The starting design is a 122-residue nanobody that sits against a phosphoesterase from Thermoprotei, mainly through CDR2 and the neighbouring framework. All structures and binding effects here are model predictions, and experiments could show something different.

Target sequence: MFLTSLYHYFREFKLKVVIVSDSHDNLLNVGKFAAYVTSIGVDLIIHLGDYVSPFTLKKFLSLNVRLLGVFGNNDGDKLLLLKSLGDIGVIYDAPLETDIDGFKTLLLHGFGSRELTEKVVRYLANSSGYDLILYGHTHTYNVEKYGSTVVVNPGTLSGYLAEYPTIAVFDTKDLSISIIDIDSHKVIKNIILK

Starting nanobody: QVQLVESGGGLVQPGGSLRLSCAASGFISGINSMGWYRQAPGKQRELVARFLLGLIKQYADSVKGRFTISGDNAKNTVYLQMNSLKPEDTAVYYCNAATSPSGRRDDDEDYWGQGTQVTVSS

In silico complex, binder last:
């Protein structure tokens, strides 16, 4: 009986958010990711694109953790991905404006080349009113402050063209963002939002 | 089924504030979104603010910075705090809850309240 279906529906603050991108159907690394997420307890998965198939999406959704995503440039069958969504996941075209525990957040995938993507993100960070800008595409993790704006690239979960397969963890309780090597679980880089 | 009951509407001067409440009762599973729409006379119903998945907030551009959506799990209630109200905010405000199970569009269900009138005039 579901008489209390709204009891846990709103989850607005003190969130543990995992940010992941560019999984490219690397099911082994998706499996490692799933084990890690289960072990630390996560309220929200943000996926910044390049899933690429329903197999990968179903694996993320099977964690029974709410998923917010944007599409990447290699997500060719968007309709099939949308049809695979359950009521705990939603994917939009980038850019997407949202709010995570009071942090005004912009979700992006990328803009052509790696170099152009980094350039556009820097321009936005220096001129926008966002607290967070999250992006993927480049397969290179990044956490940097630009005044009151923090930009975050979680790197690539696939590990393709990267030193490590990585994700990011944003804990809104302690205001930390950490880049995690999914193989070793080591924190590669950390920043505090203040 | 789900029943949604809005309250908190009324008449207010420009620059004033109102807080709308939407109490949900009954049974609902798999809520995709919950929030507020509005309809002015002669216009189409439009999104004002909603939760997606209970934690992602979306706002219409016309209300960003002025309106804030929030929720209370214990009371099964969603709120809309409306500040700096303008005459163009005059409308009937409707609470909505929607389900979208597993991406299947043929199972979509929308639940609507009866609406509450907000009038902003000097």

Numbering is sequential along each chain and follows no antibody scheme. Binder F51, N73 and V78 gather around F10 in the target's N-terminal loop, and binder K57 forms a salt bridge with target E12. Binder L53, L55 and I56 cover a largely nonpolar patch comprising target L44, R66, L68 and V90. The starting design serves as the first parent sequence.

L52F+L55E, in CDR2, is predicted to weaken binding greatly. In the parent, binder L52 grazes target Y92, while L55 rests on target R11, L44 and R66. The variant has no reliable pose, so its contacts cannot be read. Added bulk at 52 or a charge beside target L44 could be responsible, and the design does not separate them.

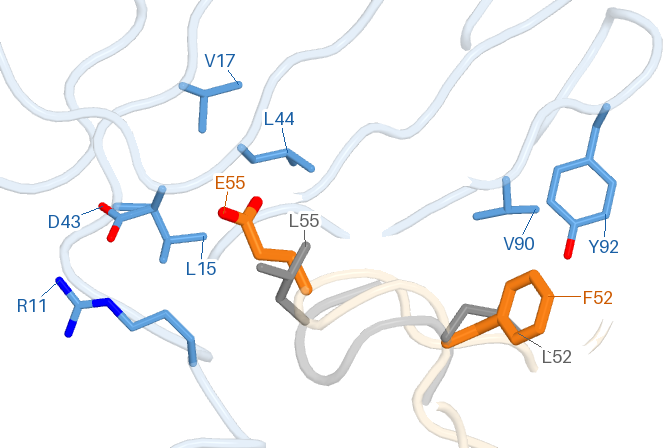
L52F+L55E overlaid on the parent's pose near target R11, L44 and Y92, with old side chains in gray, new ones in orange and target residues in blue. Each close-up shows one of several predicted models, with close polar atoms joined by dashes; the discussion ignores those that don't recur across predictions.

In the F51I variant, predicted recognition of the target is about equal to the parent's. The CDR2 phenylalanine lies against target F10 and E12. Isoleucine keeps only the F10 packing and adds a backbone hydrogen bond to target Y9, which suggests that an aromatic ring is dispensable here. The parent is retained.

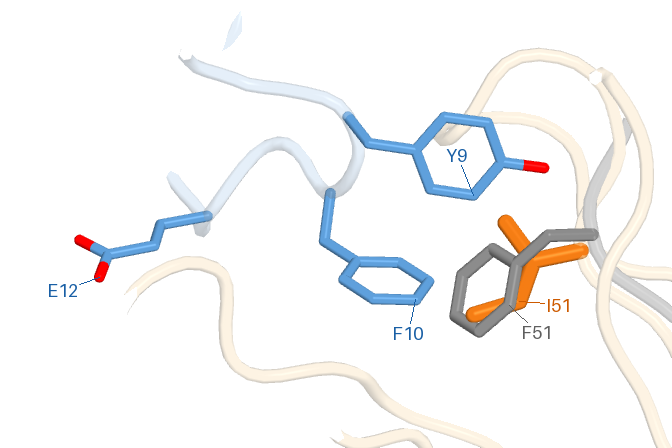
F51I beside target Y9, F10 and E12.

The computed effect of S100E, in CDR3, on binding is strongly positive. Serine makes no lasting contact, and glutamate only brushes target G89, V90 and Y92. Elsewhere, binder L52 gains packing on target V90, and binder R104 reaches target L85 and the G86 backbone. The glutamate's own contacts hardly explain the gain, which may come from a repositioned loop. This design becomes the parent sequence.

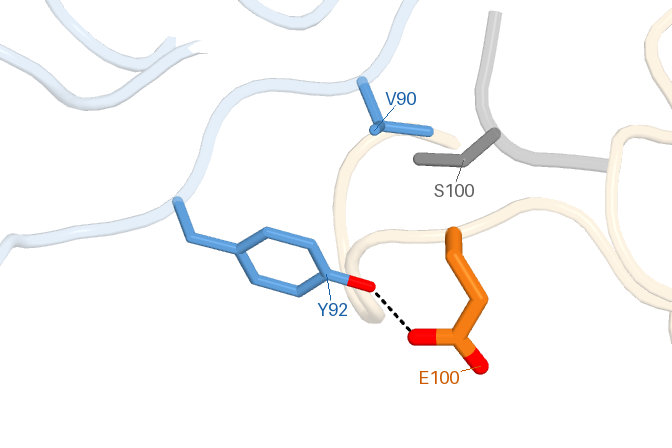
S100E near target V90 and Y92, with the old binder overlaid on the new pose.

The binder is next altered by P101R, and its modelled grip on the target tightens. The CDR3 proline lies on target L82, V90 and Y92. Arginine packs on target L82 and L85 and forms a backbone-to-backbone hydrogen bond with target I91, whose backbone binder S102 also engages. Proline has no amide hydrogen and restricts the chain, so removing it may let the loop pair with this strand. P101R is carried forward.

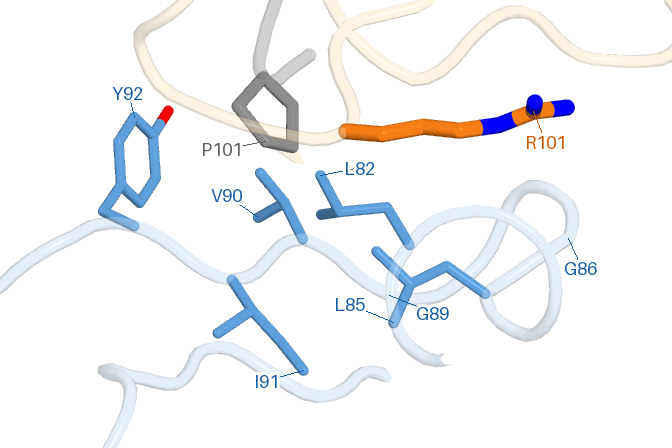
P101R beside target L82, L85, V90, I91 and Y92.

L55Y, in CDR2, sharply weakens predicted binding. Leucine contacts target R11, D43, L44 and R66; tyrosine picks up L15 but loses L44. The site probably suits a compact aliphatic side chain better than a long ring with a polar tip. Leucine stays.

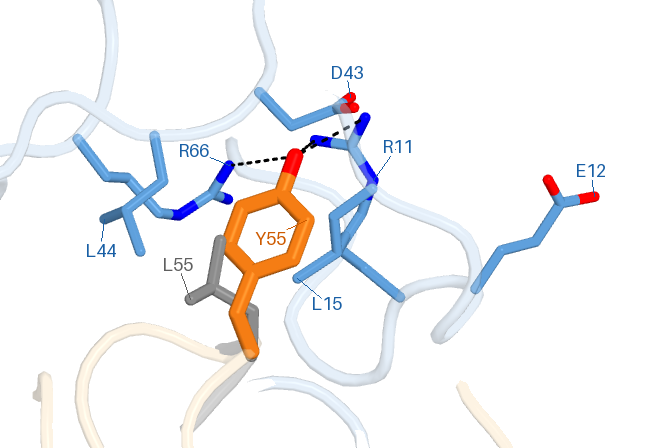
L55Y among target R11, L15, D43, L44 and R66.

With I56V, also in CDR2, the model recognizes the target better than the parent does. Isoleucine packs on target L68, whereas valine lightly touches target L44, L68, T98, D99 and I100. Binder K57 gains backbone hydrogen bonds to target T98 and D99, and binder Q58 bonds to the target E97 backbone. The smaller side chain may let CDR2 settle closer to this strand. The mutation joins the parent sequence.

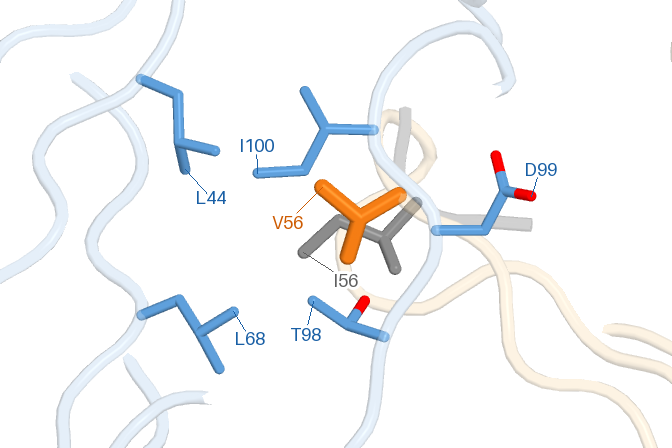
I56V among target L44, L68, T98, D99 and I100.

The predicted effect of L52I+S102G, spanning CDR2 and CDR3, is positive. Isoleucine preserves leucine's packing on target Y92. Glycine gives up the serine's packing on target L82 and its hydrogen bond to the I91 backbone, while binder V56 now sits firmly on target L68, T98 and I100. Better seating of CDR2 may outweigh these losses, but neither mutation can be credited alone. Both are carried forward.

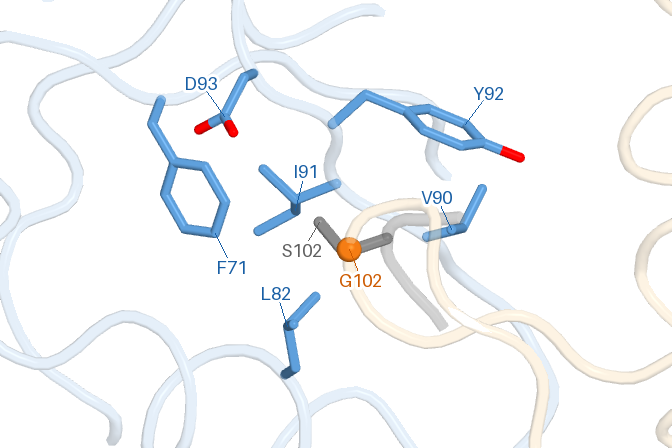
S102G near target L82, I91 and Y92.

L53W alters CDR2, and the computed grip loosens greatly. Leucine packs on target R66, L68, I88 and V90. Tryptophan keeps the backbone hydrogen bond to R66 and spreads onto target D87 and G89, but leaves L68. The indole appears too large for the hollow that leucine fills, and the parent stands.

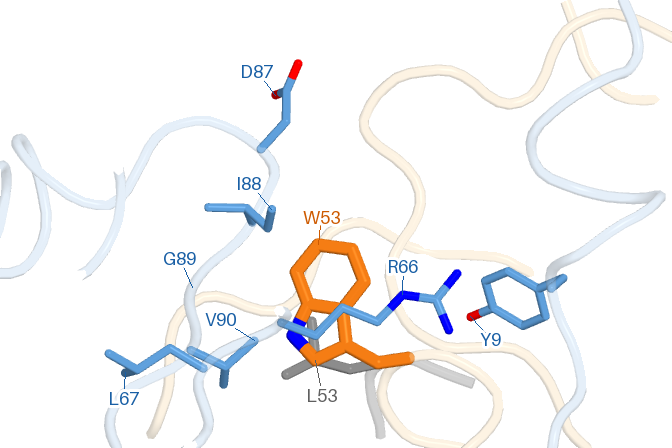
L53W beside target R66, D87, I88, G89 and V90.

R50L, in CDR2, is predicted to weaken binding. Arginine hydrogen-bonds to target Y92, while the shorter, nonpolar leucine makes no steady contact. Binder I31 also loses its backbone bond to target Y9. The arginine's reach and polar end probably matter, and it is kept.

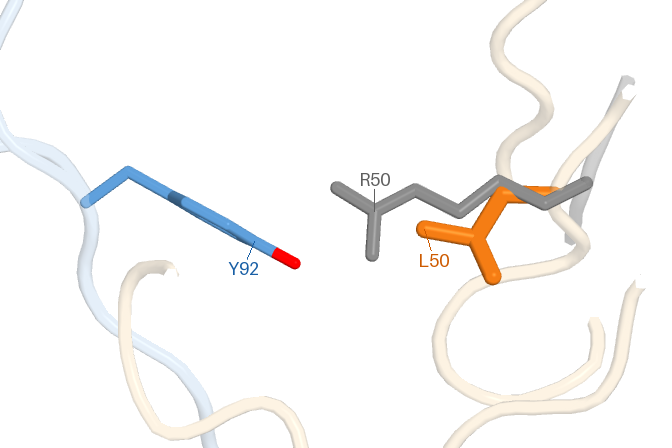
R50L near target Y92.

In the S29M variant, predicted recognition roughly matches the parent's. The CDR1 serine skims target L3 and T4, and methionine skims target T4 and D87. This position seems too peripheral for extra nonpolar surface to help, and the mutation is not adopted.

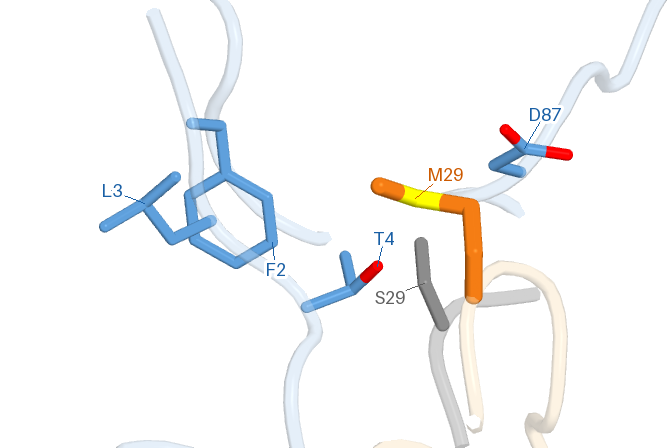
S29M near target L3, T4 and D87.

The modelled effect of R50I+Y59N, both in CDR2, is negative. Binder R50 loses its hydrogen bond to target Y92 and Y59 its packing on target D99, with neither replacement finding a stable partner. Binder V56 also slips off target L68 and T98. The result agrees with R50L, although the share due to Y59N is unknown. The parent is unchanged.

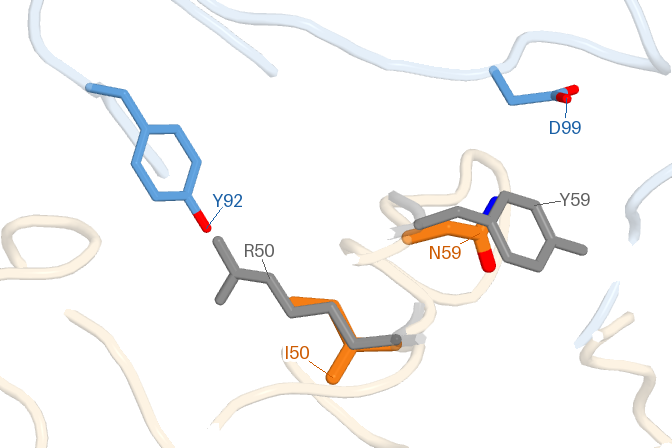
R50I+Y59N near target Y92 and D99.

I52D changes CDR2, and the predicted hold on the target becomes much looser. Aspartate still packs on target Y92, as isoleucine does, and adds a hydrogen bond to it. However, binder V56 loses target L68 and T98, and binder I31 loses its bond to target Y9. One likely explanation is that the new bond cannot repay the cost of placing a charge in nonpolar surroundings. Isoleucine is retained.

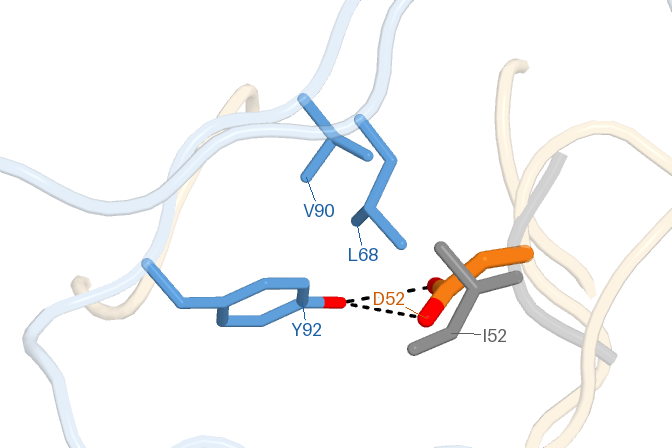
I52D beside target L68, V90 and Y92.

I28R, in CDR1, leaves predicted binding about as it is. Isoleucine rests on target L6 and Y9, and arginine has no consistent contact. That packing may be dispensable, or its loss may be offset as binder E100 gains packing on target Y92 and R101 a backbone bond with target I91. The parent remains in place.

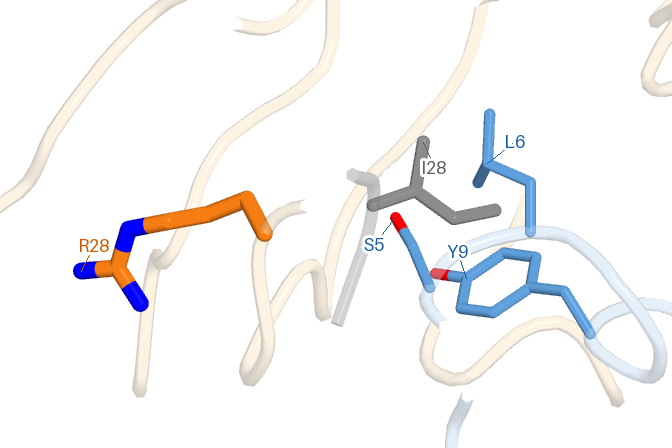
I28R near target S5, L6 and Y9.

In the I28Q+Q58G variant, computed recognition is far poorer than the parent's. In the parent, binder I28 in CDR1 packs on target L6 and Y9, and Q58 in CDR2 bonds to the target E97 backbone; the variant yields no dependable pose. Since position 28 tolerates arginine, suspicion falls on Q58G, which removes a bonding side chain and adds flexibility, but it is not tested alone. Neither mutation is kept.

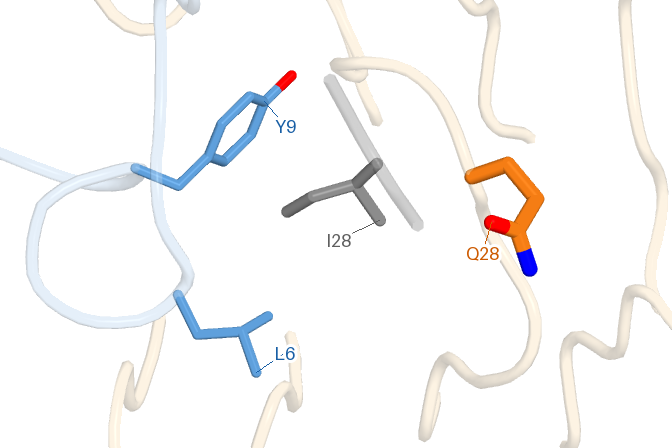
I28Q near target L6 and Y9, with the variant overlaid on the parent's pose.

The predicted effect of V56L+K57Y, in CDR2, is strongly negative. The pose shifts, and leucine keeps target L68 and T98 but trades I100 for Y92 and L96. Tyrosine merely grazes target F10, forfeiting the lysine's salt bridge to target E12 and its backbone pairing with D99. Lost charge pairing and added bulk are both plausible causes, and the parent is retained.

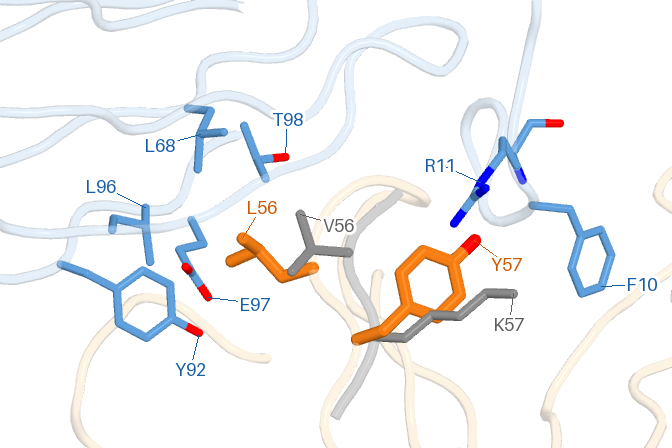
V56L+K57Y near target F10, L68, Y92, L96 and T98, with the old binder overlaid on the new pose.

The best design overall carries L52I+I56V+S100E+P101R+S102G. It is predicted to bind far better than the start, with a confidently modelled interface in which binder E100 hydrogen-bonds to target Y92.

Final nanobody: QVQLVESGGGLVQPGGSLRLSCAASGFISGINSMGWYRQAPGKQRELVARFILGLVKQYADSVKGRFTISGDNAKNTVYLQMNSLKPEDTAVYYCNAATERGGRRDDDEDYWGQGTQVTVSS

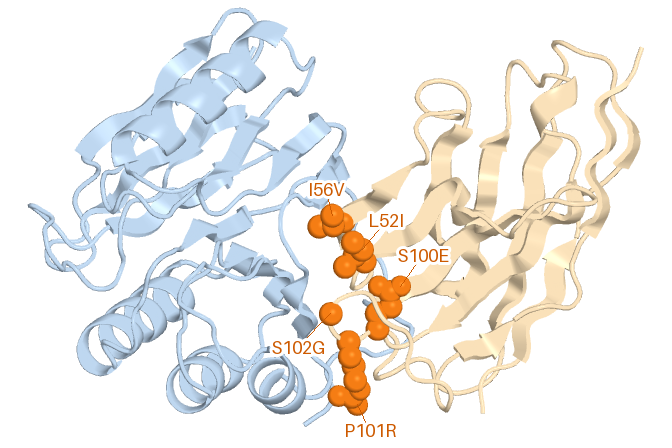
The final complex, with the target in pale blue, the binder in pale orange and side chains that differ from the start as orange spheres.

For this target, the predictions favor an interface carried by CDR2, with modestly sized aliphatic side chains: leucine at binder 53 and 55 and valine at 56 over target L44, R66, L68 and V90, and isoleucine or leucine at 52 against target Y92. Binder 51 accepts phenylalanine or isoleucine on target F10, which framework N73 and V78 also cover.

Around this core, the favored design keeps polar partners: binder R50 for target Y92, K57 for target E12 and Q58 for the target E97 backbone, though only R50 is tested alone. In CDR3 the predictions favor glutamate at 100 and arginine over proline at 101, while CDR1 positions 28 and 29 appear tolerant. They argue against large aromatics at binder 53 or 55, aspartate at 52 and aliphatic replacements for R50, even where a mutation adds a contact of its own.